# Designing a minibinder against a bacterial polyketide cyclase

A phenylalanine on a strand of this bacterial polyketide cyclase sits at the heart of the binding site, ringed by side chains from an 85-residue minibinder. All structures and outcomes here come from computation, and none has been checked by experiment.

Target sequence: MPRKNPVTPEDSQPRSIVEAYHRAWTGGDVETAMAFVADDVSCRAPGVDLHGKSEYEQFIGGFAPRLTGLVDIASFADGNRVALFYCPQTAVADAAPVAECFTVEGGKIVDSVLIFDRLSFAPPADKA

Starting binder: GKLSKKQVLLFAAYFFFSYLFPGKDDESFLDFFPSSAKAYFNFEGEEYEFTLKELKEAYEEVLREFSPDSSEDYDDFLRKLRRRN

Folding the sequences together gives this model.
């Protein structure tokens, strides 16, 4: 008998929270994605440190319109920590991987680390 | 054909440790998770569950049996797995 995944808000489903966040913003719904993010979230990404939900939303909202496709590769979960591995596809990137490592508390993302090669997503050196 | 679970494990290990971060600049992902952490790897429409311990051990086998180099992409490696069946 297939087991139904319960959707519960807080302590038992950090992977579900992160996956819902990911699905929302990569599907173009940044507003819904931010519902999973704590007001005082911290994020470290290549070349930037983000503090607070407003900065986090601006960062994701600036990237989301560039998506032309998405390949979800894997996720890791251990307690309240979740990592996602995926290849966001853009005009300049087809198979460039990204890792996002999240900490979830009280049903909200409170911390994230984004790991990727910045050059893979940059415009071609002599053209833009 | 279809790859066995073991072959998917070898591919996943290759992907995370040889392909995804080829310069080892992003080895910090290993610092976030204990060896008992579970990975949920998507391959050909199916989800496979491995521990990080299993992935690390499988990577030792990847290096030993397949000797991947930086010039090949993951499609090249996948073809090698299928031929070694």
């Amino acid at each position: 008998m297939p087991r139904k995944n319960p959707v519960t808000p807080e302590d038992s489903q950090p992977r579900s929270i992160v996956e819902a966040y990911h699905r929302a913003w990569t599907g173009g719904d940044v507003e819904t994605a931010m519902a999973f993010v704590a007001d005082d979230v911290s994020c470290r990404a290549p070349g930037v440190d983000l503090h607070g939900k407003s900065e986090y939303e601006q960062f994701i909202g600036g990237f989301a319109p560039r998506l032309t496709g998405l390949v979800d590769i894997a996720s890791f979960a251990d307690g309240n920590r979740v990592a996602l591995f995926y290849c966001p596809q853009t005009a300049v990137a087809d198979a460039a991987p990204v890792a996002e490592c999240f900490t979830v508390e009280g049903g909200k993302i409170v911390d994230s680390v984004l790991i990727f090669d910045r050059l893979s997503f940059a415009p071609p050196a002599d053209k833009a | 054909g279809k790859l066995s679970k073991k072959q998917v494990l070898l591919f996943a290990a290759y992907f995370f440790f040889s392909y995804l971060f080829p310069g080892k600049d992003d080895e910090s992902f290993l610092d976030f998770f204990p060896s008992s952490a579970k990975a949920y790897f998507n391959f050909e429409g199916e989800e496979y569950e491995f521990t990080l311990k299993e992935l690390k051990e499988a990577y030792e086998e990847v290096l030993r049996e397949f000797s991947p180099d930086s010039s090949e992409d993951y499609d090249d490696f996948l073809r090698k797995l299928r031929r070694r069946n």

That phenylalanine is target F76, met by binder F16, F29, F33, A39, L52 and L55. The binder's first strand runs alongside it, making backbone hydrogen bonds to target I73, S75 and A77. Each variant is made from the best design so far and compared with it.

## F15D and Y19R

What happens when two aromatic residues in the binder's first helix become charged? Computed binding goes up, and both changes are kept.

F15 rested against target I73, which D15 only grazes. Position 19, formerly just brushing target A95, now covers I73, probably with arginine's hydrocarbon stem. The gain comes despite binder N42 losing its backbone bond to I73, and neither change can be credited alone.

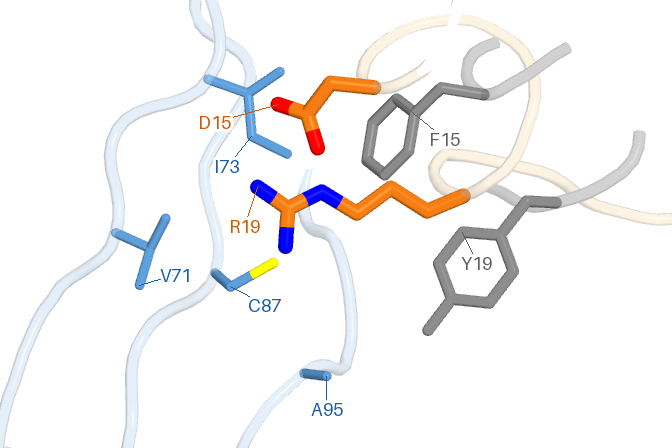
Y19R and F15D near target V71, I73, C87 and A95, with old side chains gray, new ones orange and target residues blue. Each close-up shows one of several predicted models, with close polar atoms joined by dashes; the text goes by what most predictions agree on, which may be fewer bonds.

## L20F and A39L

How does the design respond to larger hydrophobic residues in the first helix and first strand? The pair is predicted to impair binding severely and is dropped.

L20 lay against target I73, F85 and P97, and A39 against F76. The variant has no reliable docked position. Crowding at either site is plausible.

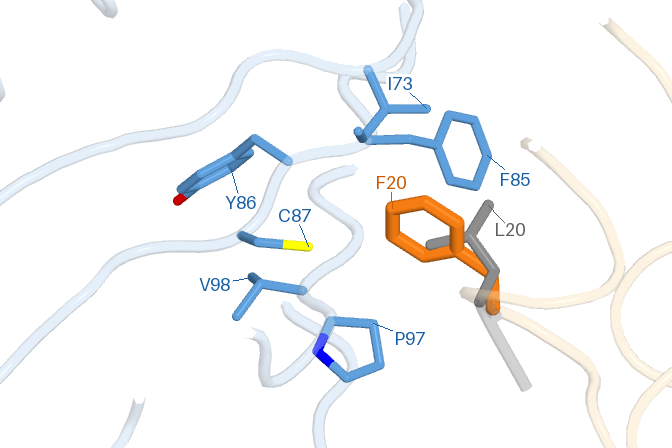
L20F beside target I73, F85, C87 and P97.

## E27V

Does it matter if a glutamate in the second helix becomes valine? Computed binding holds about level, so E27 stays.

Neither side chain keeps contact with the target, which likely explains the indifference.

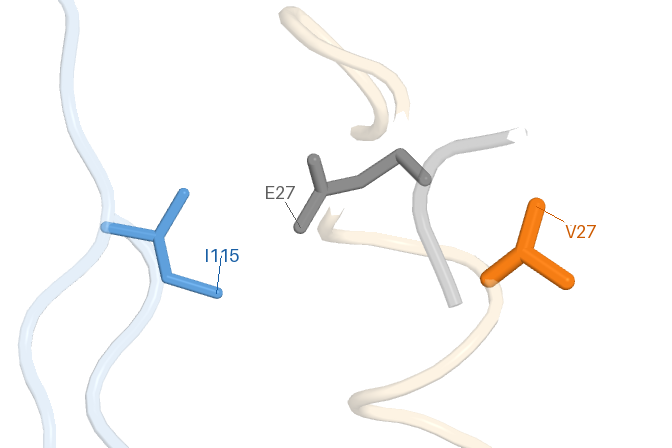
E27V with target I115.

## Y40L

Can leucine stand in for the first strand's tyrosine? Computed binding falls sharply, and the change is rejected.

Y40 lies against target R15 while its backbone bonds to S75. With leucine, the complex cannot be placed with confidence. An aromatic face suits arginine's flat, charged tip, an interaction leucine cannot supply.

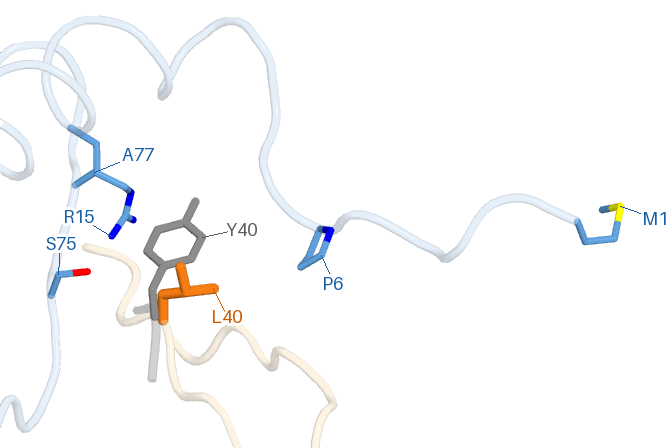
Y40L near target R15, S75 and A77.

## Y40I

What about isoleucine, a residue common in strands? It too is predicted to impair binding greatly, so Y40 remains.

Again no dependable binding arrangement emerges. This suggests that hydrophobicity and strand preference cannot replace the ring beside target R15.

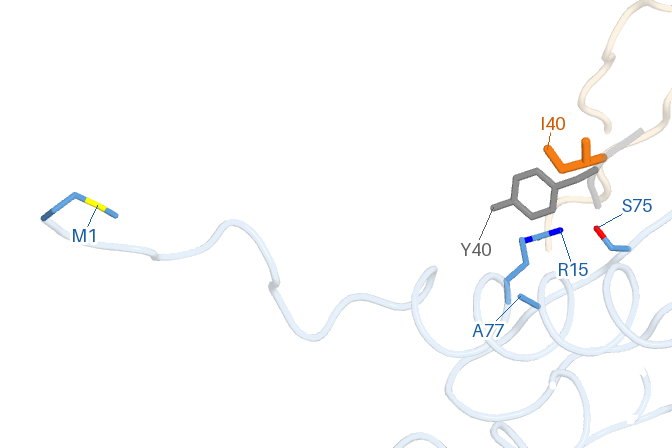
Y40I near target R15, S75 and A77.

## Y40E, E49F and L55Y

What follows from an acid at 40, with aromatics in the second strand and third helix? Computed binding drops steeply, and all three are discarded.

Glutamate could in principle pair with target R15, but the docking becomes uncertain. E49 had no lasting target contact, while L55 touched F76. Losing Y40 may be enough, though the other changes could contribute.

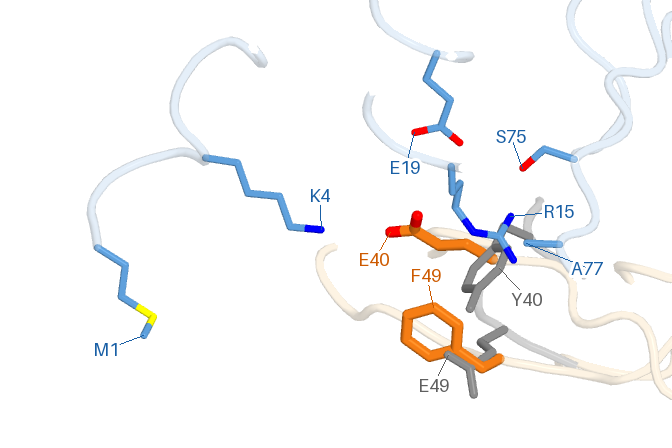
Y40E and E49F near target K4, R15, S75 and A77.

## E27K, F32Y and L55R

How do two basic residues and an added hydroxyl fare? Together they are predicted to impair binding badly, and none is kept.

E27 made no stable target contact, F32 skimmed target R81 and C101, and L55 met F76. The variant has no trustworthy placement. A charge beside F76 is a reasonable suspect, but is not tested alone.

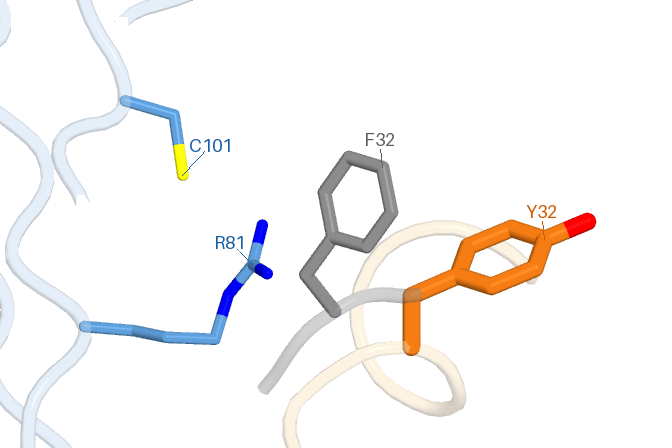
F32Y near target R81 and C101, with the variant laid onto the earlier design's pose.

## D26M

What does methionine do in place of an aspartate in the second helix? Computed binding rises greatly, making this the best design so far.

D26 had no lasting contact, whereas M26 reaches target F85, P97, V98, A99 and I115. A flexible, nonpolar chain probably fills a hydrophobic patch that a short acid cannot use. Nearby, binder F29 shifts from target F85 to F76.

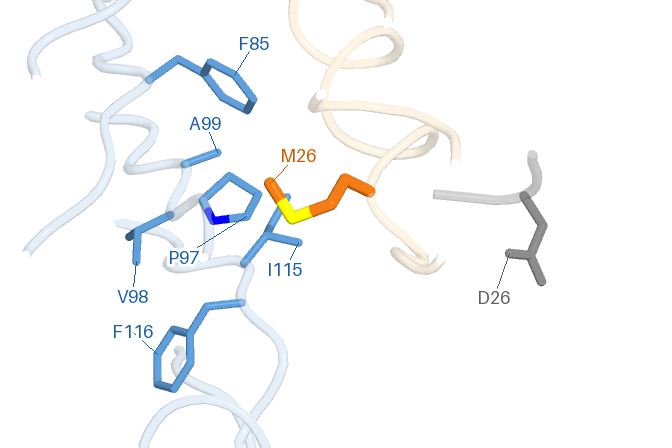
D26M among target F85, P97, V98, A99 and I115, with the old binder laid onto the new pose.

## F16N, F32Y and Y40F

What if one aromatic becomes asparagine while two others gain or lose a hydroxyl? Computed binding goes far down, and the set is abandoned.

F16 pressed against target F76 and F85, while N16 only brushes I73, A74 and F85. Y32 keeps its backbone bond to target R81 but leaves C101 and V113. F40 preserves tyrosine's contacts, so suspicion falls more on positions 16 and 32, without proof against either.

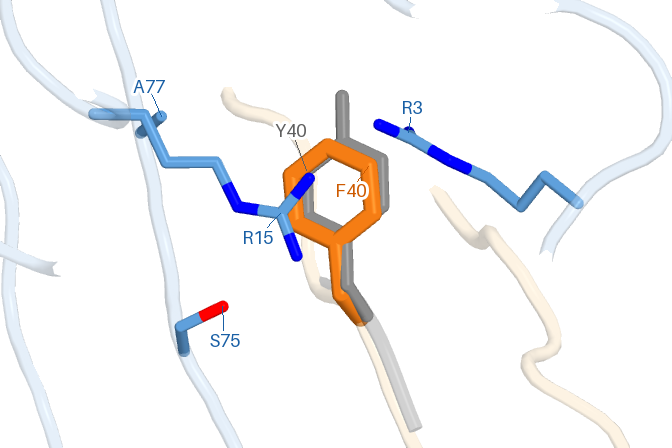
Y40F near target R3, R15, S75 and A77.

## S18R, L20V and F29L

What comes of an arginine and two smaller hydrophobic residues in the first two helices? The combination is predicted to improve binding and is carried forward.

Position 18 stays clear of the target, and V20 keeps leucine's contact with target F85. Position 29 retains target A99 and trades F76 and A83 for F85, C101 and I115, while binder L30 settles against F76 and F85. This repacking may explain the gain, though no change is isolated.

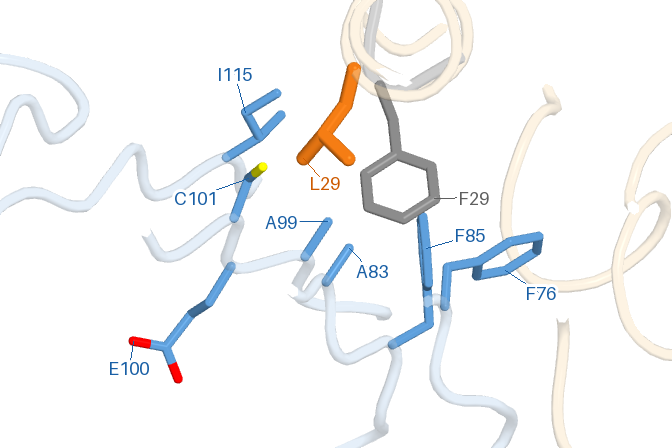
F29L among target F76, A83, F85, A99, C101 and I115.

## K38Y

Can tyrosine replace the lysine in the first strand? Computed binding goes down a long way, so K38 stays.

Both residues make the same backbone hydrogen bond to target A77. The contacts do not explain the loss.

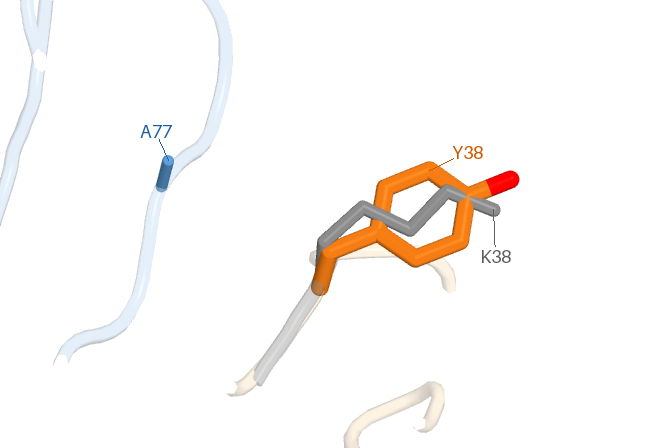
K38Y beside target A77.

## F33Q

What does glutamine do in the loop after the second helix? The change is predicted to impair binding heavily and is not adopted.

F33 nestles among target F76, A77, D78, R81, V82, A83 and C101. Q33 gives up that packing and makes a backbone hydrogen bond to D78, to which binder S36 also bonds. These polar links apparently cannot repay the loss of a buried ring.

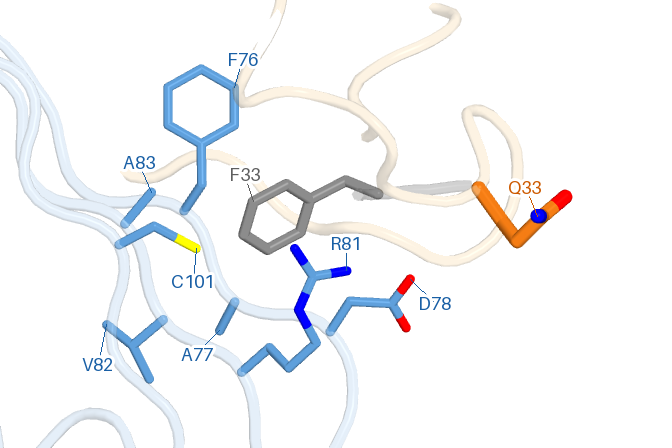
F33Q among target F76, A77, D78, R81, V82, A83 and C101.

## F41V

Does the first strand need a ring at 41? Computed binding is essentially unchanged with valine, and the design retains F41.

Both side chains touch target A74, so a smaller hydrophobic group seems sufficient.

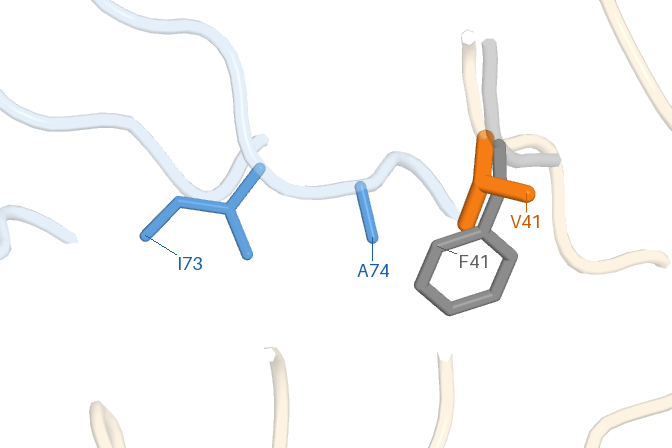
F41V beside target I73 and A74.

## K38I

How does isoleucine fare at 38? Computed binding goes down, though less than with tyrosine, and the change is dropped.

The backbone bond to target A77 survives and no new contact appears, leaving the cause unclear.

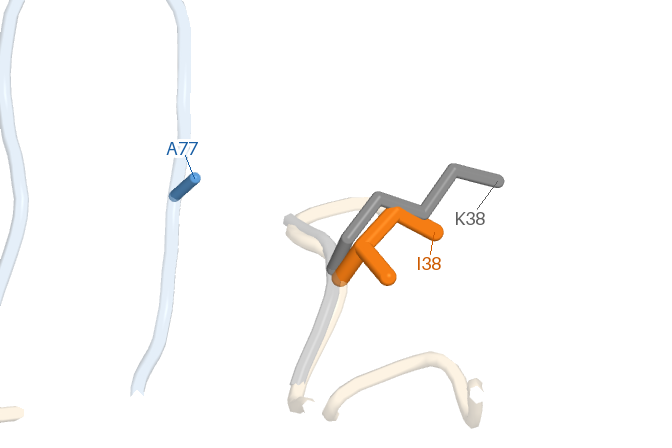
K38I beside target A77.

## G23I

What happens when the glycine between the first two helices becomes isoleucine? This is predicted to improve binding, and the change is kept.

G23 had no stable contact, but I23 rests against target P97 and F116. It probably extends the hydrophobic cover that binder M26 provides next door.

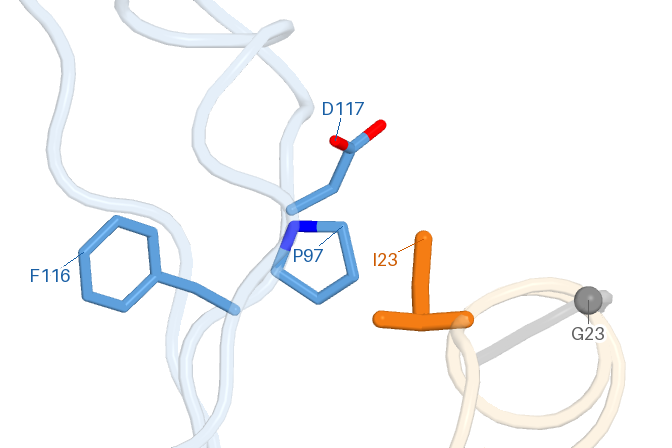
G23I near target P97, F116 and D117.

## K38M

Can methionine, long and flexible like lysine, serve at 38? Computed binding declines, and lysine is retained.

The bond to target A77 persists, although binder M26 loses touch with target P97 and V98, and L30 with F85. All three replacements remove a positive charge, which might matter near target D78, but no such salt bridge is seen.

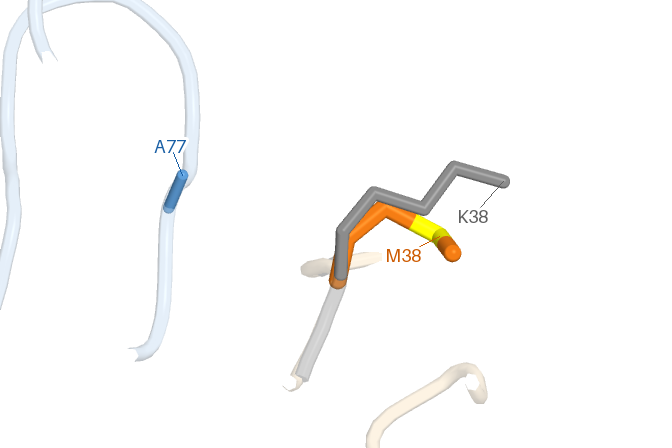
K38M beside target A77.

## The resulting design

The best design overall combines F15D, S18R, Y19R, L20V, G23I, D26M and F29L. Its computed binding is far above that of the start, and its interface is predicted with confidence.

Final binder: GKLSKKQVLLFAAYDFFRRVFPIKDMESLLDFFPSSAKAYFNFEGEEYEFTLKELKEAYEEVLREFSPDSSEDYDDFLRKLRRRN

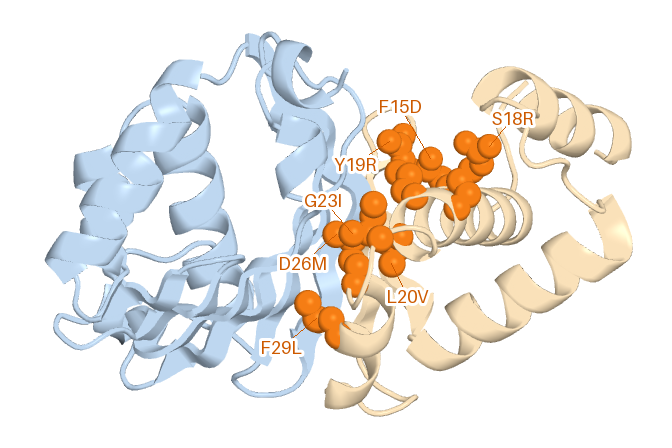
The final complex, with the target pale blue, the binder pale orange and side chains that differ from the start as orange spheres.

## What this target wants from a binder

The predictions favor broad hydrophobic cover of the target's sheet. Binder F33 supplies a ring between target F76 and R81, while F16 and L30 span F76 and F85, supported by V20, A39, L52 and L55. Methionine at 26 and isoleucine at 23 extend that cover to target P97, I115 and F116, and each improves computed binding on its own.

They also favor a binder strand paired with target S75 and A77, carrying lysine at 38 and an aromatic ring, preferably the established tyrosine, at 40. That ring meets target R15, which also forms a salt bridge with binder E47. Binder positions 27 and 41 both tolerate valine.

The changes to avoid, by these predictions, are glutamine at 33, aliphatic residues at 40 and hydrophobic replacements for K38. Added bulk at 20 and 39, polar groups at 16 and 32, and tyrosine or arginine at 55 also deserve caution, though that evidence comes only from combined changes.